# Side-chain changes in a nanobody against a bacterial toxin

The target is a bacterial toxin: MDYVLSRKAEEDVVGIFLEGIQNFGVIQAEEYHSKLNACFEFLAENPMAAAERKEFSPAVRIHPVGVHLVIYRVELPERIFIIRVRHSREDWLDS

The starting nanobody, numbered sequentially along its chain: EVQLVESGGGLVQPGGSLTLSCAASGFTFRILYDAWYRQAPGKKRELVAGILINGKTNYMDSVKGRFTISRDNAKNSVYLQMNSLRAEDTAVYYCARIQLDESNRYYFPSSWGQGTLVTVSS

Every structure and binding outcome here comes from a computed prediction, not a measurement.

## Arginine in place of both Asn104 and Tyr107

These two CDR3 changes are expected to help binding. Tyr107 has no consistent partner, whereas Arg107 forms a salt bridge with target Glu41. Position 104 gives up packing against target Val4 and only grazes target Tyr3, while the binder's Ile98 picks up target Val14. The new charge pair is a plausible reason for the gain, though neither change is tested alone. Both enter the parent sequence, the best design so far, on which the next mutant is built.

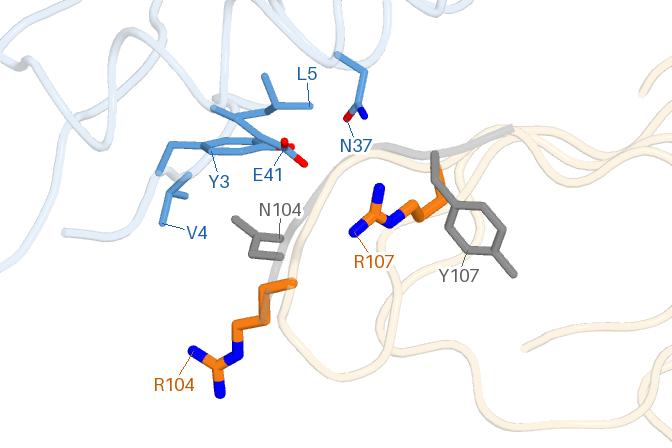
Arg104 and Arg107 near target Tyr3, Val4 and Glu41, with old side chains gray, new ones orange and target residues blue. Throughout, dashed lines are the polar contacts of just the one model drawn; some don't hold up in repeat predictions, and the text doesn't count them.

## Leucine in place of both Ile98 and Arg105

The double leucine is expected to hurt, so the parent sequence stays. In CDR3, Ile98 rests against target Val14 and Phe17, and Arg105 pairs with target Asp2 while lying against target Tyr3. Leucine reshapes the first contact and cannot supply the charge for the second. The mutant has no reliably modelled position on the target, so this explanation is an inference.

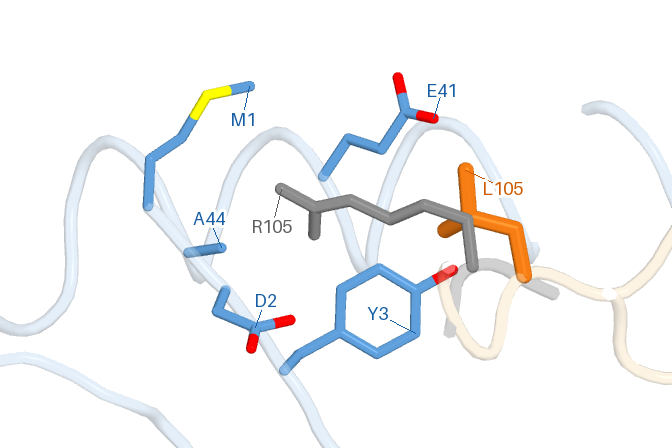
Leucine in place of Arg105, near target Asp2, Tyr3 and Glu41.

## Lysine in place of Arg30, phenylalanine in place of Tyr33

Both CDR1 changes are conservative, yet together they are expected to hurt and are dropped. Lys30 keeps the salt bridge to target Glu10 but loses arginine's contact with the like-charged target Arg7. Phe33 covers target Val14 and Leu18 as tyrosine does. Farther away, the binder's Ile98 and Trp112 stop packing against target Val14 and Glu30, respectively, which may indicate a looser fit.

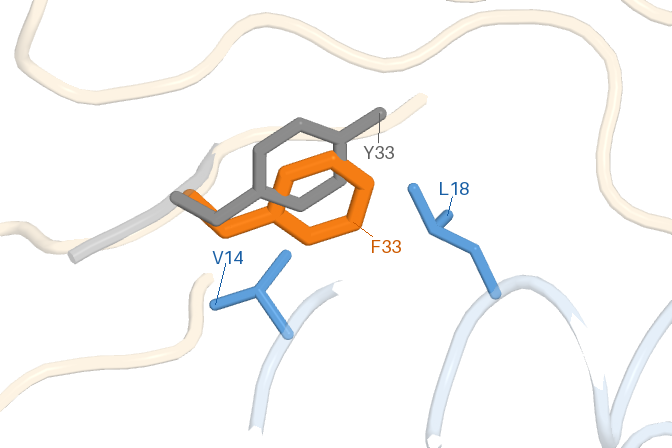
Phenylalanine in place of Tyr33, beside target Val14 and Leu18.

## Glutamine in place of Arg104, arginine in place of Tyr106

This pair is expected to hurt badly and is not kept. Arg104 only brushes the target, but Tyr106 nestles among target Tyr3, Val13, His33, Asn37 and Phe40. It also hydrogen-bonds to target His33 and, through the backbone, to target Tyr3. A flexible cation probably suits that partly aromatic pocket poorly, and no dependable complex emerges.

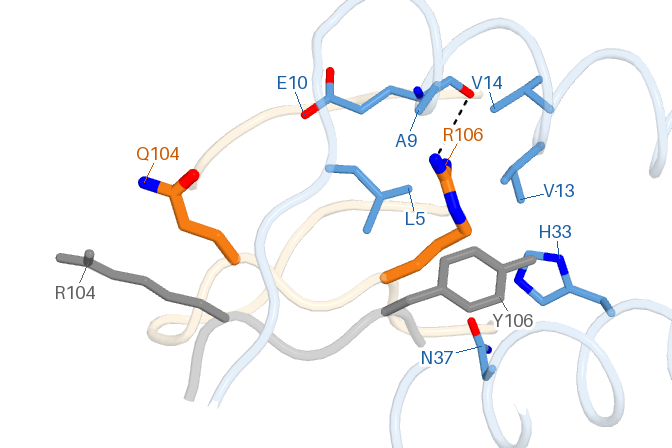
Arg106 and Gln104, shown with target Val13, His33 and Asn37.

## Lysine in place of Leu32, tryptophan in place of Arg105

Predicted binding is hurt severely, leaving the parent sequence unchanged. Leu32 in CDR1 lies against target Glu10, so lysine might seem a natural partner. However, the mutant also trades Arg105's salt bridge with target Asp2 for a bulky neutral ring. With its placement uncertain, either change could be responsible.

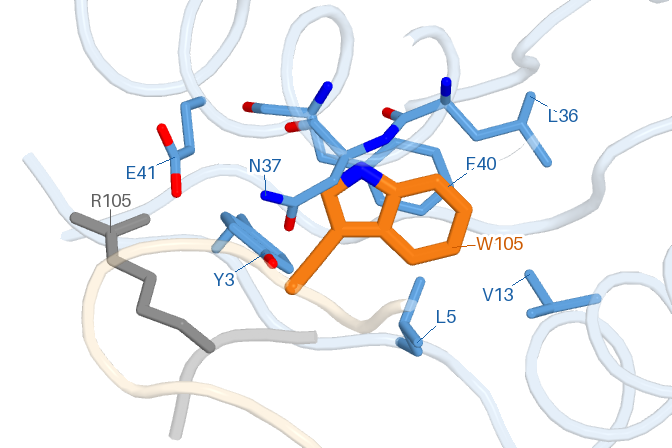
Tryptophan in place of Arg105, overlaid on the parent's pose near target Tyr3, Phe40 and Glu41.

## Serine in place of Tyr33, leucine in place of Phe108

Removing these two rings is expected to hurt, and both stay in the parent sequence. Tyr33 covers target Val14 and Leu18, while Phe108 in CDR3 meets target Phe17 and Glu30. Smaller side chains would presumably bury less of this helical surface, although the mutant cannot be positioned well enough to check.

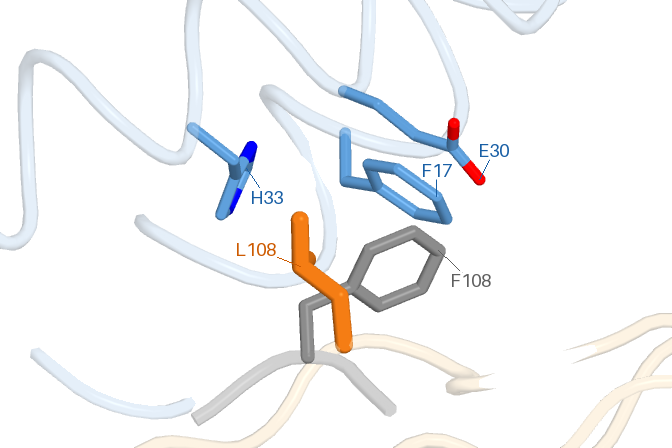
Leucine in place of Phe108, near target Phe17, Glu30 and His33.

## Tyrosine in place of Leu32, threonine in place of Arg107

These changes are expected to hurt a great deal, and neither carries forward. Threonine cannot reproduce Arg107's salt bridge to target Glu41, and tyrosine may crowd the spot where Leu32 meets target Glu10. No trustworthy arrangement is available to distinguish these explanations.

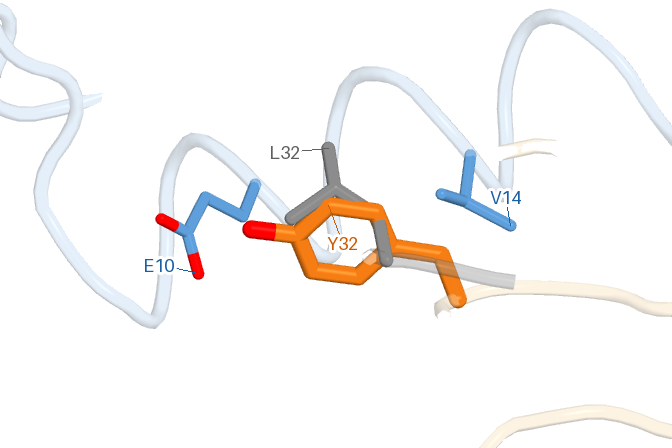
Tyrosine in place of Leu32, beside target Glu10 and Val14.

## Leucine in place of Tyr33, asparagine in place of Tyr106

Replacing both tyrosines is expected to hurt, so the parent sequence stands. Leucine remains hydrophobic but offers no flat face to target Val14 and Leu18. Asparagine is probably too short and polar to span target Val13, His33 and Phe40 as Tyr106 does. The mutant's own contacts remain unresolved.

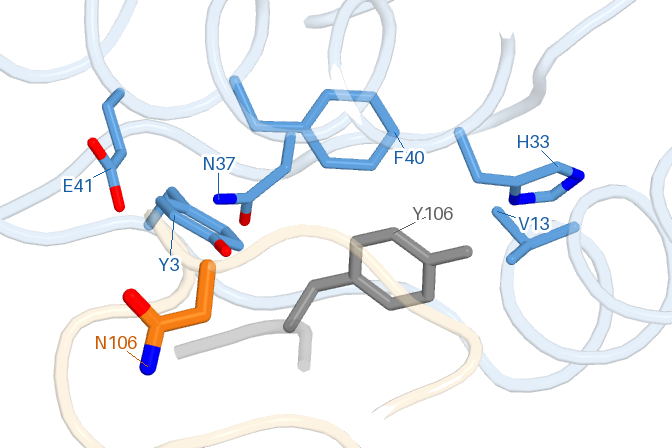
Asparagine in place of Tyr106, laid onto the parent's pose among target Val13, His33 and Phe40.

## Isoleucine in place of both Leu52 and Leu100

Shifting the branch point of these two side chains is expected to help, and both changes join the parent sequence. Position 52 in CDR2 skims target Val14 before and after. Position 100 in CDR3 keeps a faint contact with target Glu10 and loses one with target Leu5.

The larger differences lie elsewhere. Arg105 gains packing against target Glu41, and Phe108 against target His33 and Ser34. Meanwhile Arg107 loses its salt bridge, Ile98 leaves target Val14, and Tyr106 stops packing against target His33. The loop may be settling differently, but the contacts do not clearly explain the gain.

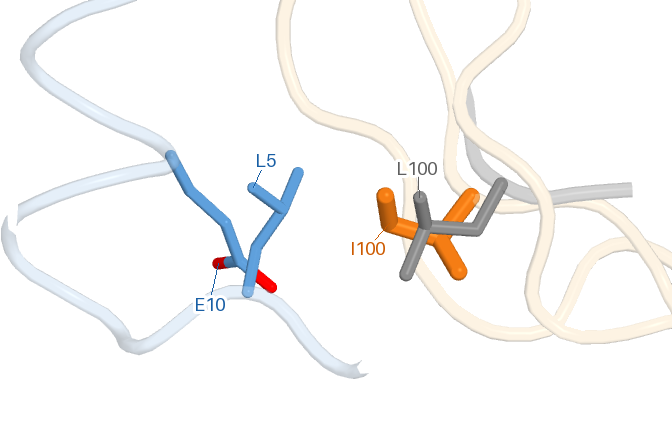
Isoleucine in place of Leu100, near target Leu5 and Glu10.

## Tyrosine in place of Leu32, serine in place of Tyr106

This combination is expected to hurt sharply and is set aside. Leu32 now touches target Glu10 and Val14, where a larger ring may fit poorly. Serine would likely vacate the space Tyr106 fills against target Val13, Asn37 and Phe40, and fall short of target His33. The prediction yields no credible binding geometry.

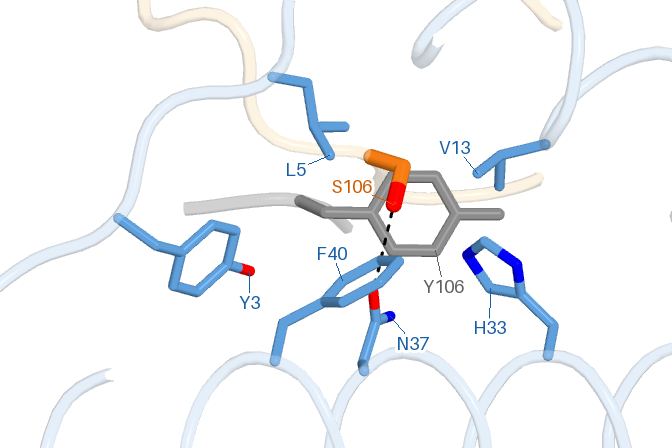
Serine in place of Tyr106, with target Val13, His33, Asn37 and Phe40.

## Proline in place of Arg105, phenylalanine in place of Pro109

Together these are expected to hurt greatly, and the parent sequence is retained. Arg105 now forms salt bridges with both target Asp2 and Glu41, and Pro109 sits against target Phe17. Besides removing that charge, the mutant relocates proline's backbone restraint, which could distort CDR3. Where it would sit on the target is unclear.

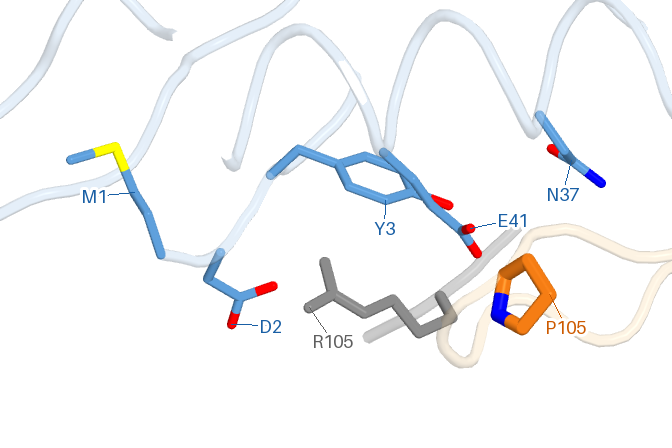
Proline in place of Arg105, near target Asp2, Tyr3 and Glu41.

## Tyrosine in place of both Arg104 and Phe108

The two tyrosines are expected to help and become part of the parent sequence. Position 104 still only grazes target Tyr3. Tyr108 preserves phenylalanine's packing against target Glu30, His33 and Ser34, extends it to target Asn37, and hydrogen-bonds to the backbone of target Ser34. Framework Trp112 also gains contact with target Val26 and Glu30, including a hydrogen bond to the latter. Adding a hydroxyl to an already seated ring is an appealing explanation, but Tyr104 may contribute too.

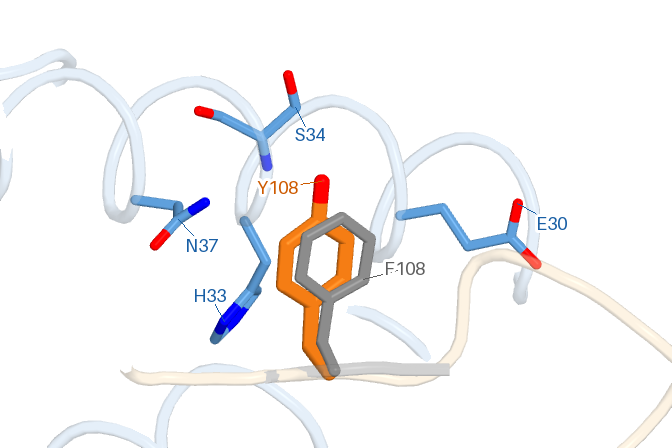
Tyrosine in place of Phe108, against target Glu30, His33, Ser34 and Asn37.

## Methionine in place of Asp34, glycine in place of Arg105

The expectation is that these hurt substantially, so both are discarded. The binder's Asp34, in CDR1, has no stable contact with the target, though it might matter internally. Glycine removes the side chain that engages target Asp2, Tyr3 and Glu41, and may loosen the loop. The mutant finds no convincing orientation.

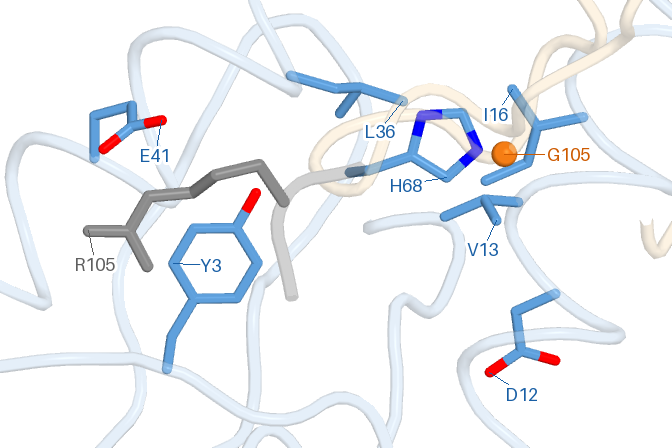
Glycine in place of Arg105, superimposed on the parent's pose with target Tyr3 and Glu41.

## Leucine in place of Arg30, histidine in place of Tyr108

This mutant's changes are expected to hurt heavily and go no further. Leucine cannot replace Arg30's salt bridge with target Glu10. Histidine's smaller ring probably cannot reach the backbone of target Ser34 as Tyr108 does. Both ideas rest on the parent's contacts, because the mutant complex is too uncertain to interpret.

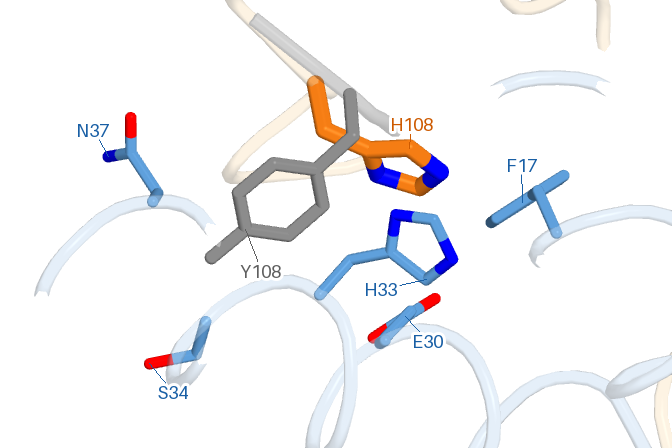
Histidine in place of Tyr108, laid onto the parent's pose beside target Glu30, His33 and Ser34.

## Tryptophan in place of both Tyr33 and Tyr106

Enlarging both rings is expected to hurt badly, and the tyrosines stay. Trp33 keeps target Leu18 but shifts from target Val14 to Phe17. Trp106 packs against target Val13, His33, Leu36 and Phe40, yet lacks tyrosine's hydrogen bonds to target Tyr3 and His33. Tyr108 also loses its hold on target Ser34, though it gains a hydrogen bond to target Glu30. The extra bulk seems to displace well-aligned polar contacts.

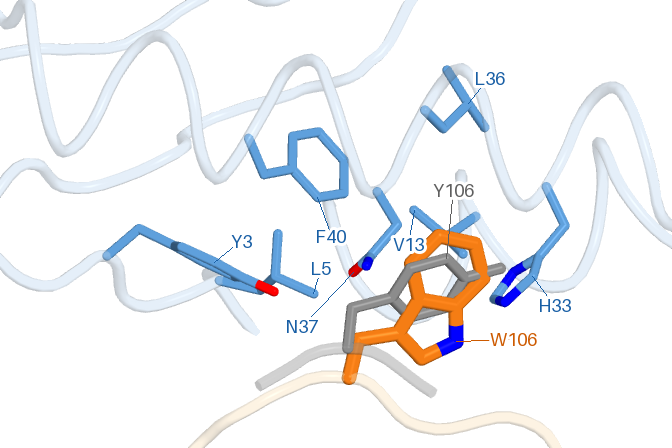
Tryptophan in place of Tyr106, among target Val13, His33, Leu36 and Phe40.

## Methionine in place of Tyr33, tyrosine in place of Ser110

These changes are expected to hurt severely, and neither is adopted. Met33 retains target Val14 and Leu18 and adds target Phe17, while Tyr110 in CDR3 loses serine's light touch on target Glu30. As in the preceding mutant, Tyr108 gains target Phe17 but loses target Ser34, and Arg105 stops packing against target Glu41. Those indirect losses may outweigh the added hydrophobic contact.

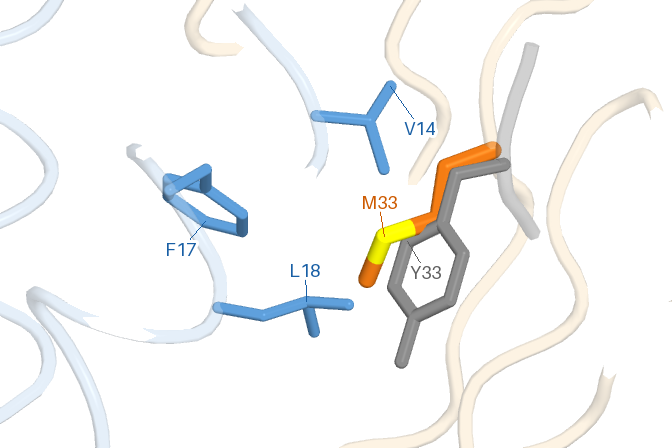
Methionine in place of Tyr33, beside target Val14, Phe17 and Leu18.

## Leucine in place of Tyr108, aspartate in place of Pro109

Changing these neighbors is expected to hurt, so the parent sequence holds. Leu108 touches target Phe17, Glu30 and His33 but no longer reaches target Ser34 or Asn37. Asp109 abandons proline's contact with target Phe17, a poor partner for a carboxylate. The hydrogen bond to target Glu30 passes from the binder's Trp112 to its Tyr37, and scattered gains in packing apparently fail to compensate.

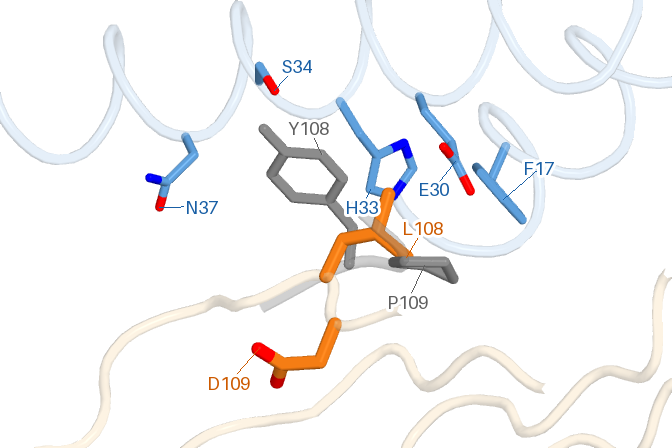
Leu108 and Asp109, shown with target Phe17, Glu30, His33 and Ser34.

## Histidine in place of Leu32, threonine in place of Tyr108

The pair is expected to hurt greatly and is left out. Histidine brings polarity to Leu32's contact with target Glu10 and Val14. Threonine has neither the ring nor the reach that Tyr108 uses along the target helix from Glu30 to Asn37. Either could matter, as no reliable complex is predicted.

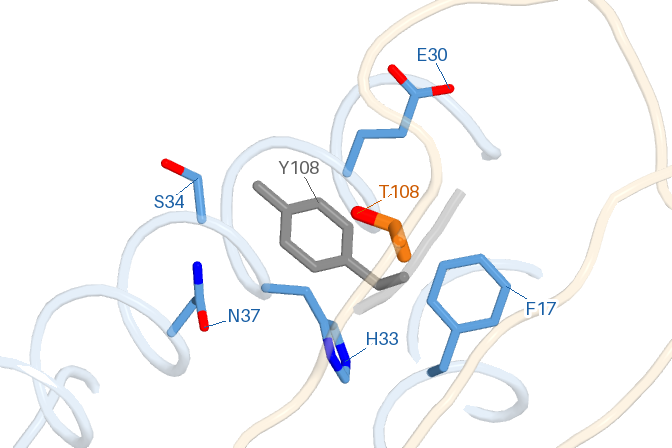
Threonine in place of Tyr108, overlaid on the parent's pose near target Glu30, His33, Ser34 and Asn37.

## What this target wants from a binder

The best design overall carries Ile52, Ile100, Tyr104, Arg107 and Tyr108, and is predicted to bind far better than the start, with a confidently modelled interface: EVQLVESGGGLVQPGGSLTLSCAASGFTFRILYDAWYRQAPGKKRELVAGIIINGKTNYMDSVKGRFTISRDNAKNSVYLQMNSLRAEDTAVYYCARIQIDESYRYRYPSSWGQGTLVTVSS

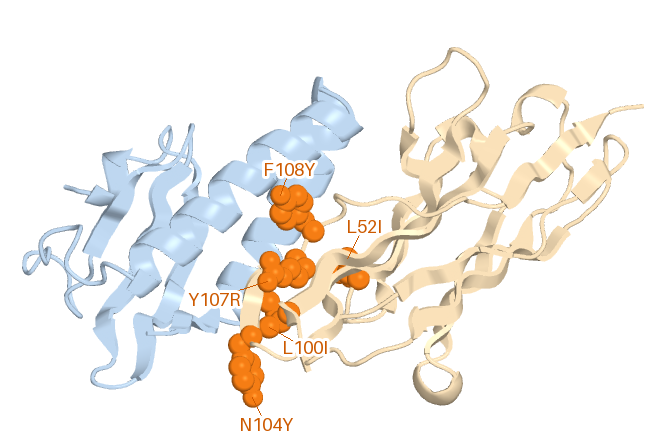
The final complex, with the target pale blue, the binder pale orange and side chains that differ from the start as orange spheres.

The predictions favor an interface centered on CDR3. Arg105 supplies positive charge to target Asp2 and Glu41. Tyr106 sets a ring against target Val13 and Phe40 while hydrogen-bonding to target His33, and Tyr108 combines helix packing with a bond to the backbone of target Ser34. Nonpolar Ile98 and Pro109 cover target Phe17.

In CDR1, they favor Arg30 opposite target Glu10, with Leu32 and Tyr33 over the hydrophobic patch at target Val14 and Leu18. Framework Tyr37, Leu47 and Trp112 extend the surface across target Ile21, Val26 and Glu30.

Favorable mutants alter peripheral residues or preserve a ring while adding a hydrogen bond. The predictions disfavor removing Arg105's charge, shrinking the side chains at 106 or 108, replacing Leu32 or Tyr33, and adding bulk at the cost of hydrogen bonds. Because every mutant carries two changes, these preferences for individual positions remain inferences.